Biochemist: What is the target, and where is the site?

Structural biologist: It is a pentapeptide repeat protein from Microseira wollei, possibly just one domain, and the site lies across its loops. Every structure and binding effect we discuss is predicted, not measured.

Biochemist: The target sequence is: MLNNADLRNAQLDGVKLVIADLSNADLTHASWRKAKLMGAILRDSNLSGADLSYADLSDADLRNAKLVGAKLVGANLSAADLSGADLSGANLEGAELSDAKL

The starting nanobody, numbered sequentially along its chain, is: EVQLVESGGGQVETGGSLRLSCQASGSTSTLRLYAWFRQRPGKEREFVATITILRGSITYGSSVKGRFTISRDNAKSTVYLQMNSLKPEDTAVYYCYAQLRDGVSWGQGTQVTVSS

Computed backbone of the complex, before any changes:
Amino acid sequence: MLNNADLRNAQLDGVKLVIADLSNADLTHASWRKAKLMGAILRDSNLSGADLSYADLSDADLRNAKLVGAKLVGANLSAADLSGADLSGANLEGAELSDAKL
Amino acid sequence: EVQLVESGGGQVETGGSLRLSCQASGSTSTLRLYAWFRQRPGKEREFVATITILRGSITYGSSVKGRFTISRDNAKSTVYLQMNSLKPEDTAVYYCYAQLRDGVSWGQGTQVTVSS
């Protein structure tokens, strides 16, 4: 799996990482446009400055994730757990947040 | 902790069907989702299907979409994989997987063999 991975600036648009373990990963400034991340484990990850526009993050575990300045435009965050996440400066325009925990 | 025990594997001819079951026990209130993975001979373990506990949201791997159906029974803490239209390429050890609030659990695997 990809826990503790260093994927800074990675180009991951459209990748399928359903239920992948990305806990504690450094994903700063990575591009994840339209990625399939349903059920992914992103607990304690750093997604600051990442582009997650139109990604499917439904049911993802984002507890304590850093999402500072992240682009989440049109992202599906339904049922995601964002407890303790830092969303300072994040762009959530058009994001789906049904049943999400904040 | 959650323990997972798979059953239902075996041998079947091409075009046949099998139904796998996996029963979870232990701290099952912490379950977030179930999944099935498989490891074909000489290949890395690959994703097959997943279903979430809260919303029942389902995703399939591209090689099995349309042929396999995942389902769950939350009261029995059990996940199922109905495998139809089986091909020799589906021969693998199939693993049950569960995400928990604070970890993951894997089953020991069950062999599925699809003969020509």

Is the opening mutation, Val104Ala in CDR3, predicted to give a better binder?

Structural biologist: No, predicted far worse, with no reliable pose. Val104 only grazes target Ile41, so that contact hardly explains the loss.

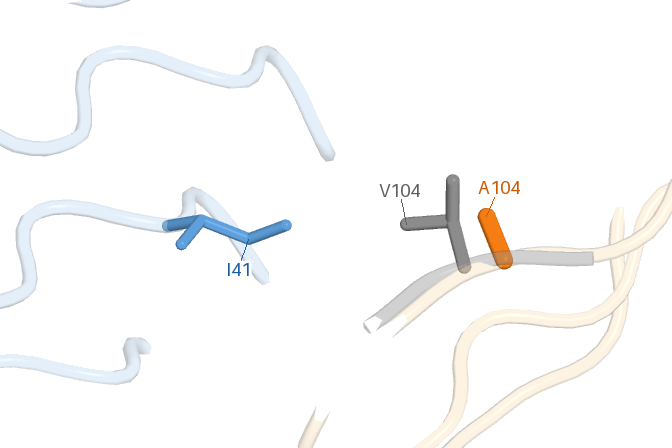
Val104Ala beside target Ile41, with old side chains gray, new ones orange and target residues blue. Here and below, any dashes link polar atoms that lie close in one sampled model; some don't hold up in repeat predictions, and the text doesn't count them.

Biochemist: Does Leu33Gln, in CDR1, gain or lose affinity?

Structural biologist: It loses heavily in the prediction, and its placement becomes uncertain. Leucine rests against target Ile19, which probably makes a poor neighbour for a polar amide.

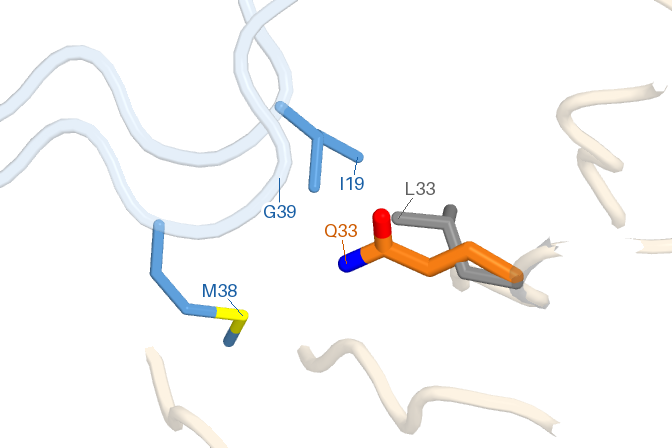
Leu33Gln, overlaid on the earlier pose, with target Ile19, Met38 and Gly39.

Biochemist: With Tyr97Trp, in CDR3, is binding tightened or loosened?

Structural biologist: Greatly loosened, by the look of the model, which finds no convincing pose. Tyr97 also lies against target Ile19, where the larger indole may not fit.

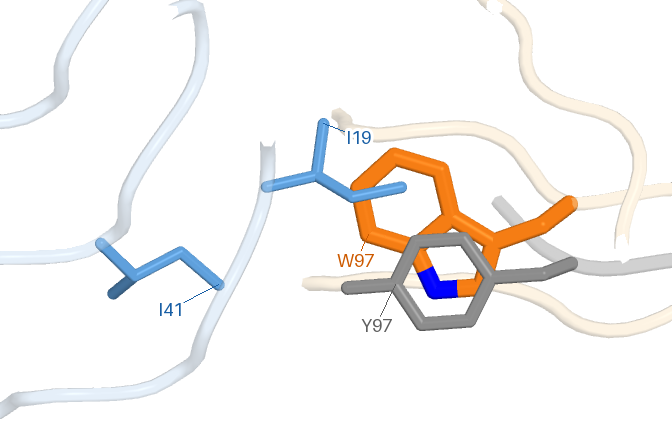
Tyr97Trp with target Ile19 and Ile41.

Biochemist: Does Tyr97Phe with Gln99Thr weaken or strengthen the association?

Structural biologist: Computationally it weakens it sharply, leaving no dependable pose. Tyr97 loses its hydroxyl, and threonine may be too short to copy Gln99, which hydrogen-bonds to the target's Gly39 backbone and touches its Ile41. Either could be responsible.

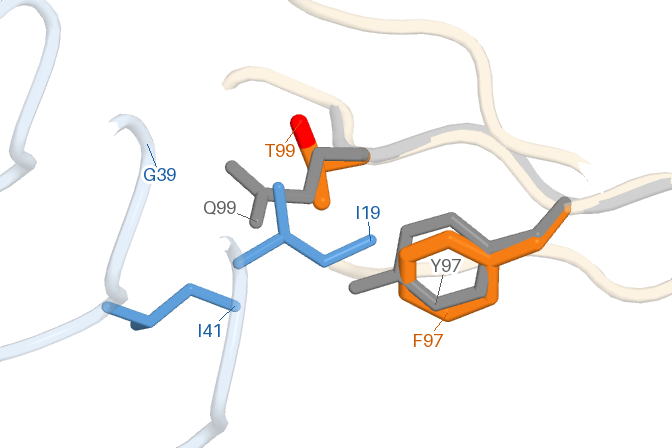
Tyr97Phe and Gln99Thr, overlaid on the earlier pose, with target Ile19, Gly39 and Ile41.

Biochemist: How does Arg32Lys with Arg101Ser compare with the current lead?

Structural biologist: It falls far short in the prediction and cannot be placed reliably. In the lead, Arg32 hydrogen-bonds to the backbone of target Asp59. Arg101 bonds through its own backbone to target Arg43 and Arg63, and leans on the latter despite their like charges. We keep the starting design.

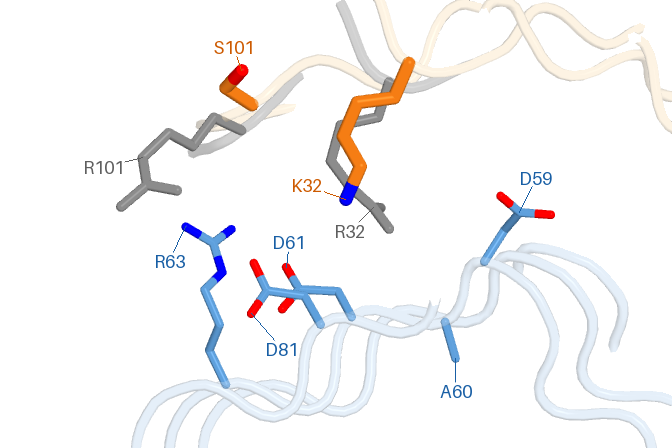
Arg32Lys and Arg101Ser with target Asp59, Asp61 and Arg63.

Biochemist: How should Leu54Phe, in CDR2, be ranked?

Structural biologist: Above the starting design in predicted binding, so it becomes the current lead. Leucine makes no lasting contact, whereas the broader ring settles against target Asp99, plausibly extending the interface.

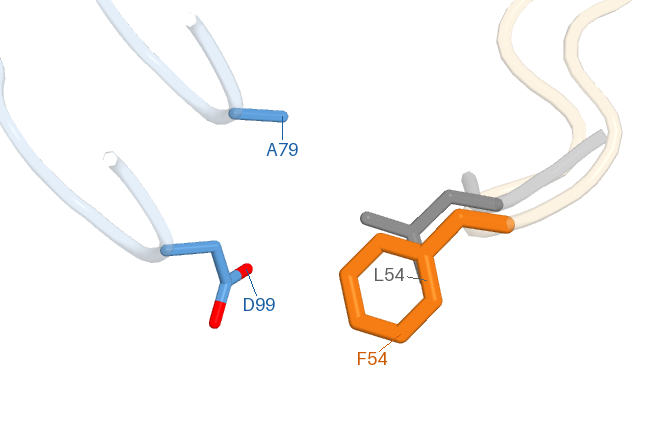
Leu54Phe with target Ala79 and Asp99.

Biochemist: Is Arg55Tyr with Tyr97Ile predicted to bind better?

Structural biologist: No, predicted much worse, without a trustworthy pose. Arg55 lies against target Ala79 and Tyr97 against target Ile19. Losing a positive charge near the target's aspartates could hurt, as could losing the ring at 97.

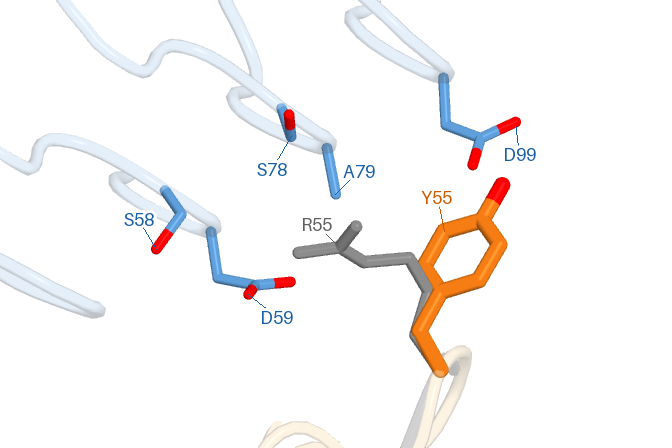
Arg55Tyr, overlaid on the earlier pose, with target Asp59, Ala79 and Asp99.

Biochemist: Does Thr52Arg with Phe54Ile gain or lose affinity?

Structural biologist: It loses a great deal of predicted affinity, and the pose is unresolved. Arginine may crowd the spot where Thr52 meets target Asp59, but the ring against target Asp99 disappears too.

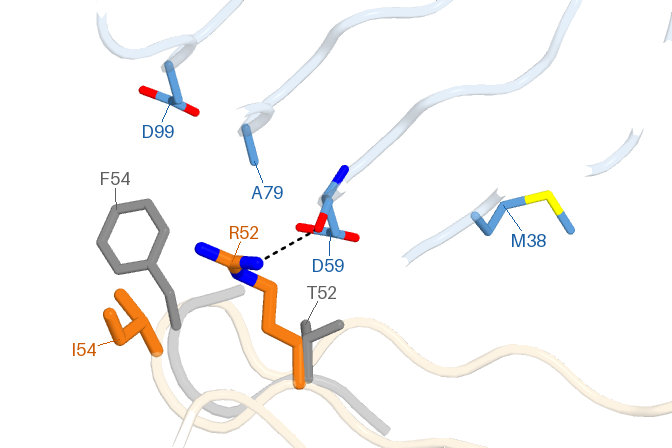
Thr52Arg and Phe54Ile with target Asp59 and Asp99.

Biochemist: With Gln99Asn, is binding tightened or loosened?

Structural biologist: Much loosened in the model, with no settled pose. The lead's Gln99 hydrogen-bonds to the backbone of target Ile19 and Gly39 and touches Ile41. Asparagine keeps the amide but is one carbon shorter, suggesting that reach matters.

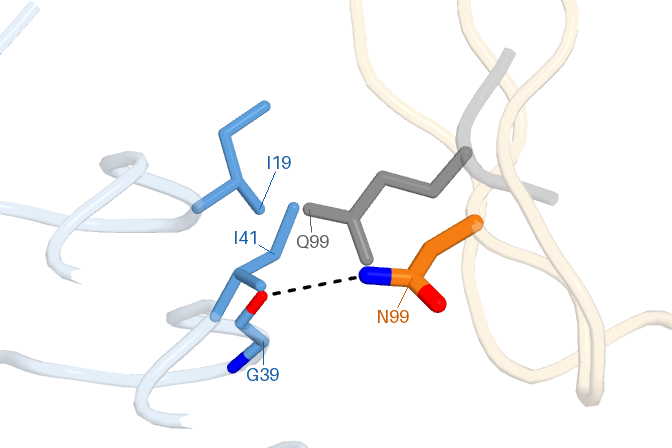
Gln99Asn with target Ile19, Gly39 and Ile41.

Biochemist: Does Ser57Ala, in CDR2, weaken or strengthen the association?

Structural biologist: Neither, as predicted, so we keep serine. It only brushes target Asp59, and alanine just brushes that residue and Met38. The hydroxyl seems dispensable.

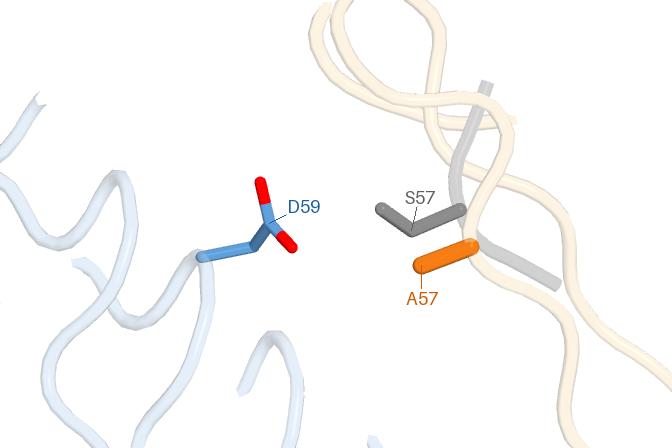
Ser57Ala with target Asp59.

Biochemist: How does Thr59Glu, also in CDR2, compare?

Structural biologist: It outperforms the current lead in the prediction and replaces it. Glutamate keeps threonine's contact with target Val18 and adds Met38, while the binder's Tyr60 backbone gains a hydrogen bond to target Lys16. These gains apparently outweigh repulsion from target Asp56.

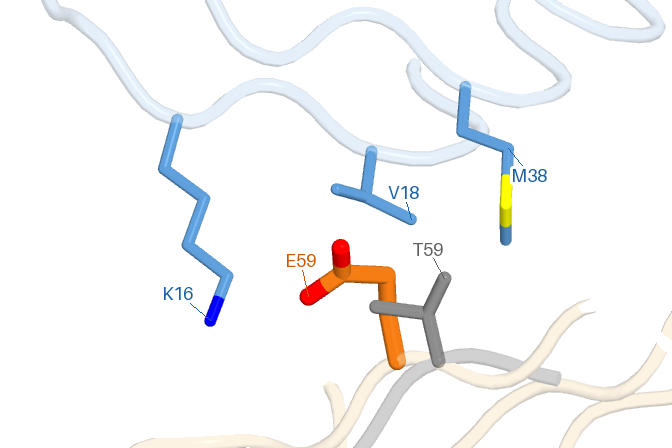
Thr59Glu with target Lys16, Val18 and Met38.

Biochemist: How should Ser57Ala with Gly103Tyr be ranked?

Structural biologist: Above the lead in predicted binding, and both carry forward. Position 57 still only skims target Met38 and Asp59, and 103, in CDR3, has no steady contact before or after. The binder's Arg55, however, trades its salt bridge with target Asp99 for one with Asp59, plus a hydrogen bond to Ser58. The effect may be indirect, and Gly103Tyr is never tried alone.

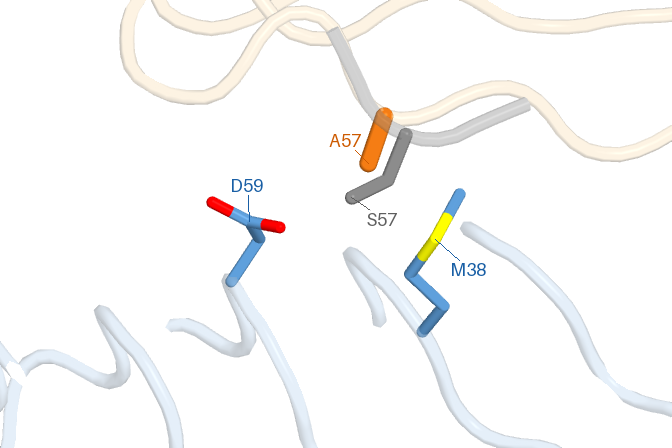
Ser57Ala with target Met38 and Asp59.

Biochemist: Is Leu33Phe with Thr52Ser predicted to bind better?

Structural biologist: No, predicted comparable, so the lead stays. Phenylalanine keeps target Ile19 and reaches Met38, Gly39 and Asp59, while serine nearly loses threonine's contact with that aspartate. The effects may cancel.

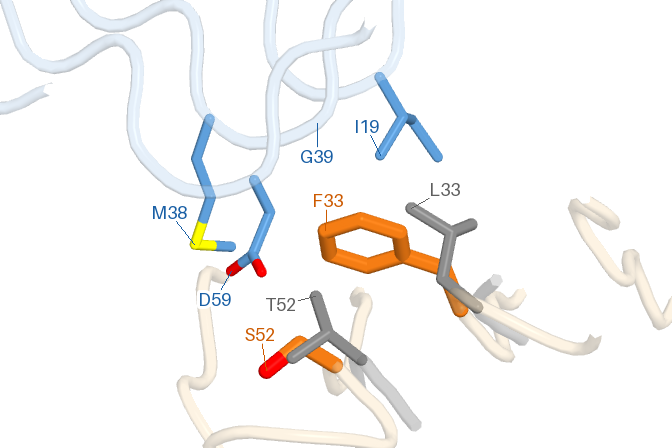
Leu33Phe and Thr52Ser with target Ile19, Met38, Gly39 and Asp59.

Biochemist: Does Val104Ile gain or lose affinity?

Structural biologist: Neither; predicted affinity is conserved, and valine stays. Isoleucine sits more fully against target Ile41 without benefit. Considering the alanine result, a branched hydrophobic residue may be enough here.

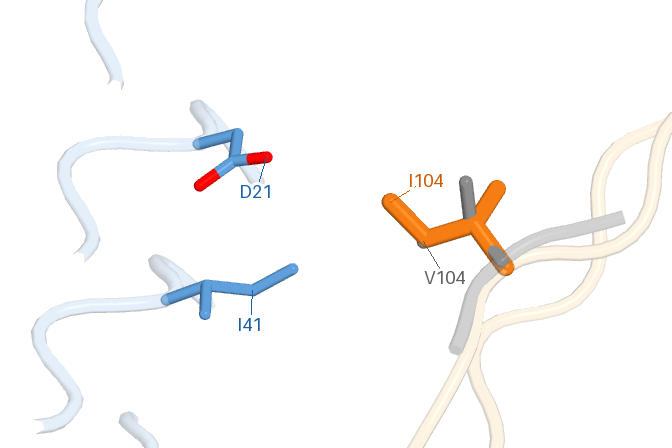
Val104Ile with target Asp21 and Ile41.

Biochemist: With Arg32Thr and Asp102Leu, is binding tightened or loosened?

Structural biologist: Greatly loosened, going by the model. Threonine loses arginine's hydrogen bond to the target's Asp59 backbone, and uncharged leucine cannot keep Asp102's salt bridge with target Arg63. Both losses could contribute.

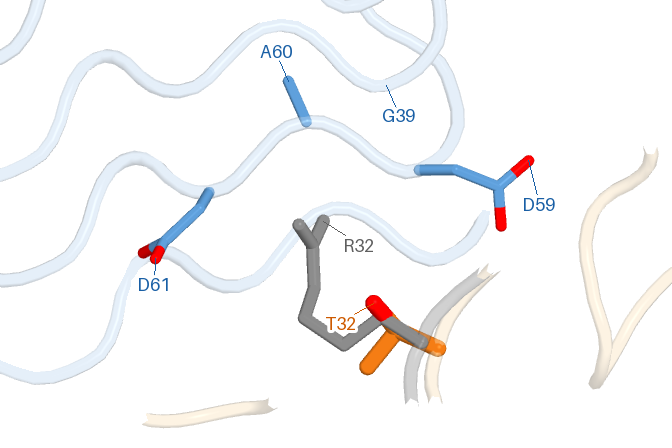
Arg32Thr with target Asp59, Ala60 and Asp61.

Biochemist: Does Thr30Ser with Ala57Arg weaken or strengthen the association?

Structural biologist: It is predicted to do neither, and we keep the lead. Position 30, in CDR1, has no steady contact either way. Arg57 packs against target Met38, forms a salt bridge with Asp56 and hydrogen-bonds to Ser58, while the binder's Arg55 shifts its bond from target Ser58 to Ser78. Burying the new charge may cost what those contacts earn.

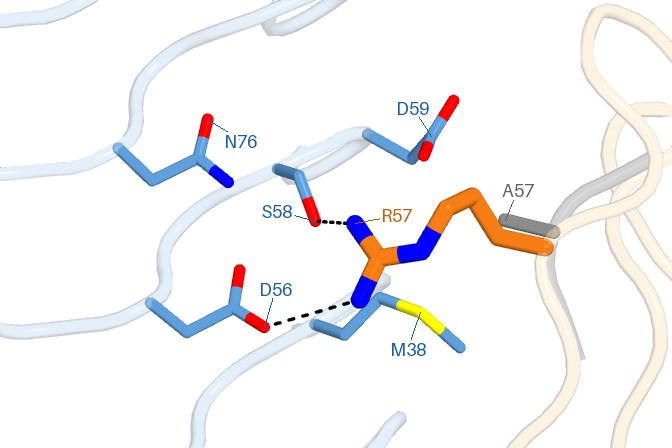
Ala57Arg with target Met38, Asp56 and Ser58.

Biochemist: How does Arg32Gln compare?

Structural biologist: It falls short of the lead in predicted affinity. Glutamine loses the backbone hydrogen bond to target Asp59 and finds no steady substitute. This single mutation suggests that arginine's reach or charge matters beside that acidic stretch.

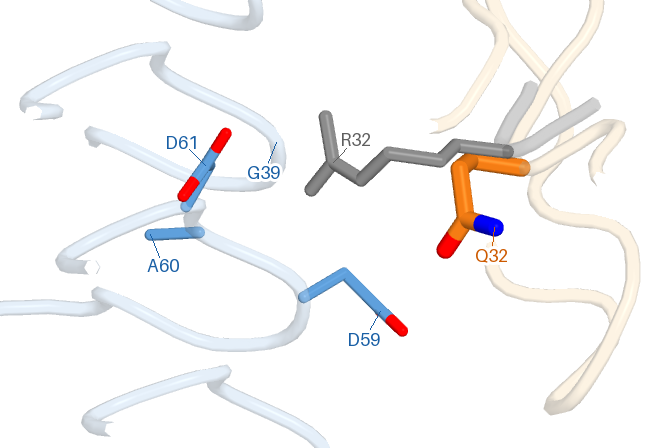
Arg32Gln with target Asp59, Ala60 and Asp61.

Biochemist: How should Glu59Ser with Asp102Thr be ranked?

Structural biologist: Far below the lead in predicted binding. Glu59, by now modelled in a salt bridge with target Lys36, gives way to a serine that only grazes target Lys16, Val18 and Met38. Threonine at 102 loses the bridge to target Arg63 and merely brushes Arg43. With two charge pairs gone, neither can be singled out.

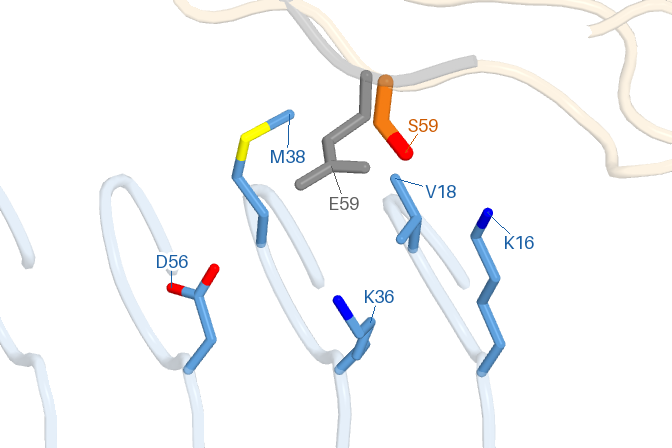
Glu59Ser with target Lys16, Val18, Lys36 and Met38.

Biochemist: Is Leu33Ser predicted to bind better?

Structural biologist: No, predicted worse. Small, polar serine loses target Ile19. The binder's Arg32 newly touches target Asp61 and its Thr52 hydrogen-bonds to target Asp59, but these apparently cannot replace the hydrophobic contact.

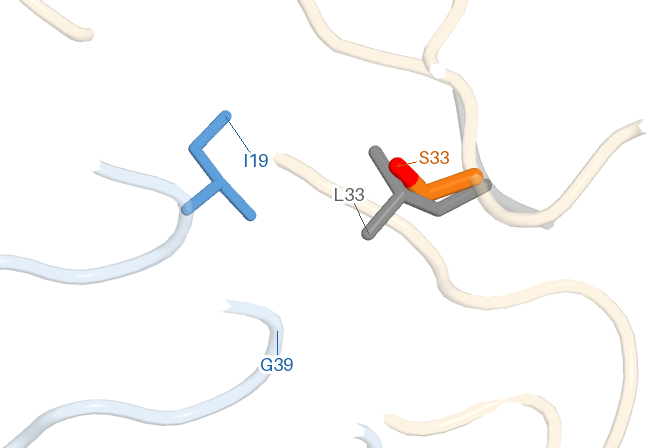
Leu33Ser with target Ile19 and Gly39.

Biochemist: Which design is best overall?

Structural biologist: The one carrying Leu54Phe, Ser57Ala, Thr59Glu and Gly103Tyr. It is predicted to bind far better than the start, with a confidently modelled interface.

Its sequence is: EVQLVESGGGQVETGGSLRLSCQASGSTSTLRLYAWFRQRPGKEREFVATITIFRGAIEYGSSVKGRFTISRDNAKSTVYLQMNSLKPEDTAVYYCYAQLRDYVSWGQGTQVTVSS

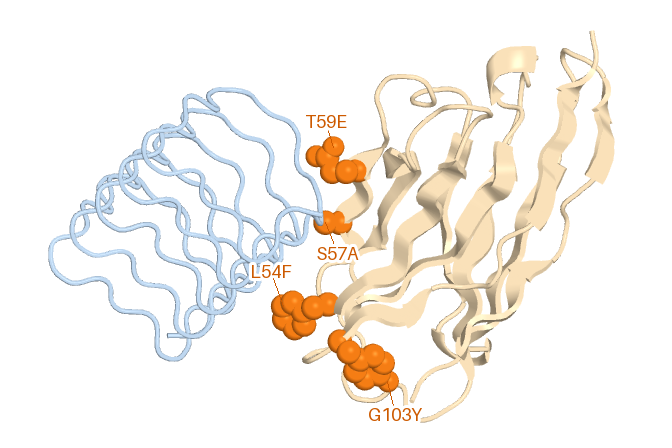
The final complex, with the target pale blue, the binder pale orange and the changed side chains as orange spheres.

Biochemist: So what does this target want from a binder?

Structural biologist: The predictions favor enclosing target Ile19 with the binder's Leu33, Thr50, Tyr97 and framework Phe37 and Phe47. Position 33 needs hydrophobic bulk, and Tyr97 is best left alone. Nearby, they favor full-length Gln99 to reach the target's Gly39 backbone, valine or isoleucine at 104, and a ring at 54 against target Ala79 and Asp99.

Around that core they favor complementary charges: the binder's Arg32 and Arg55 toward target Asp59, its Glu59 toward target Lys36, and its Asp102 toward target Arg63, though the evidence for Arg55 and Asp102 comes from paired mutations. Position 57 is tolerant. Avoid polar residues at 33, shorter ones at 32, 99 or 104, and stripping away the acidic side chains, and do not assume that extra contacts mean tighter predicted binding.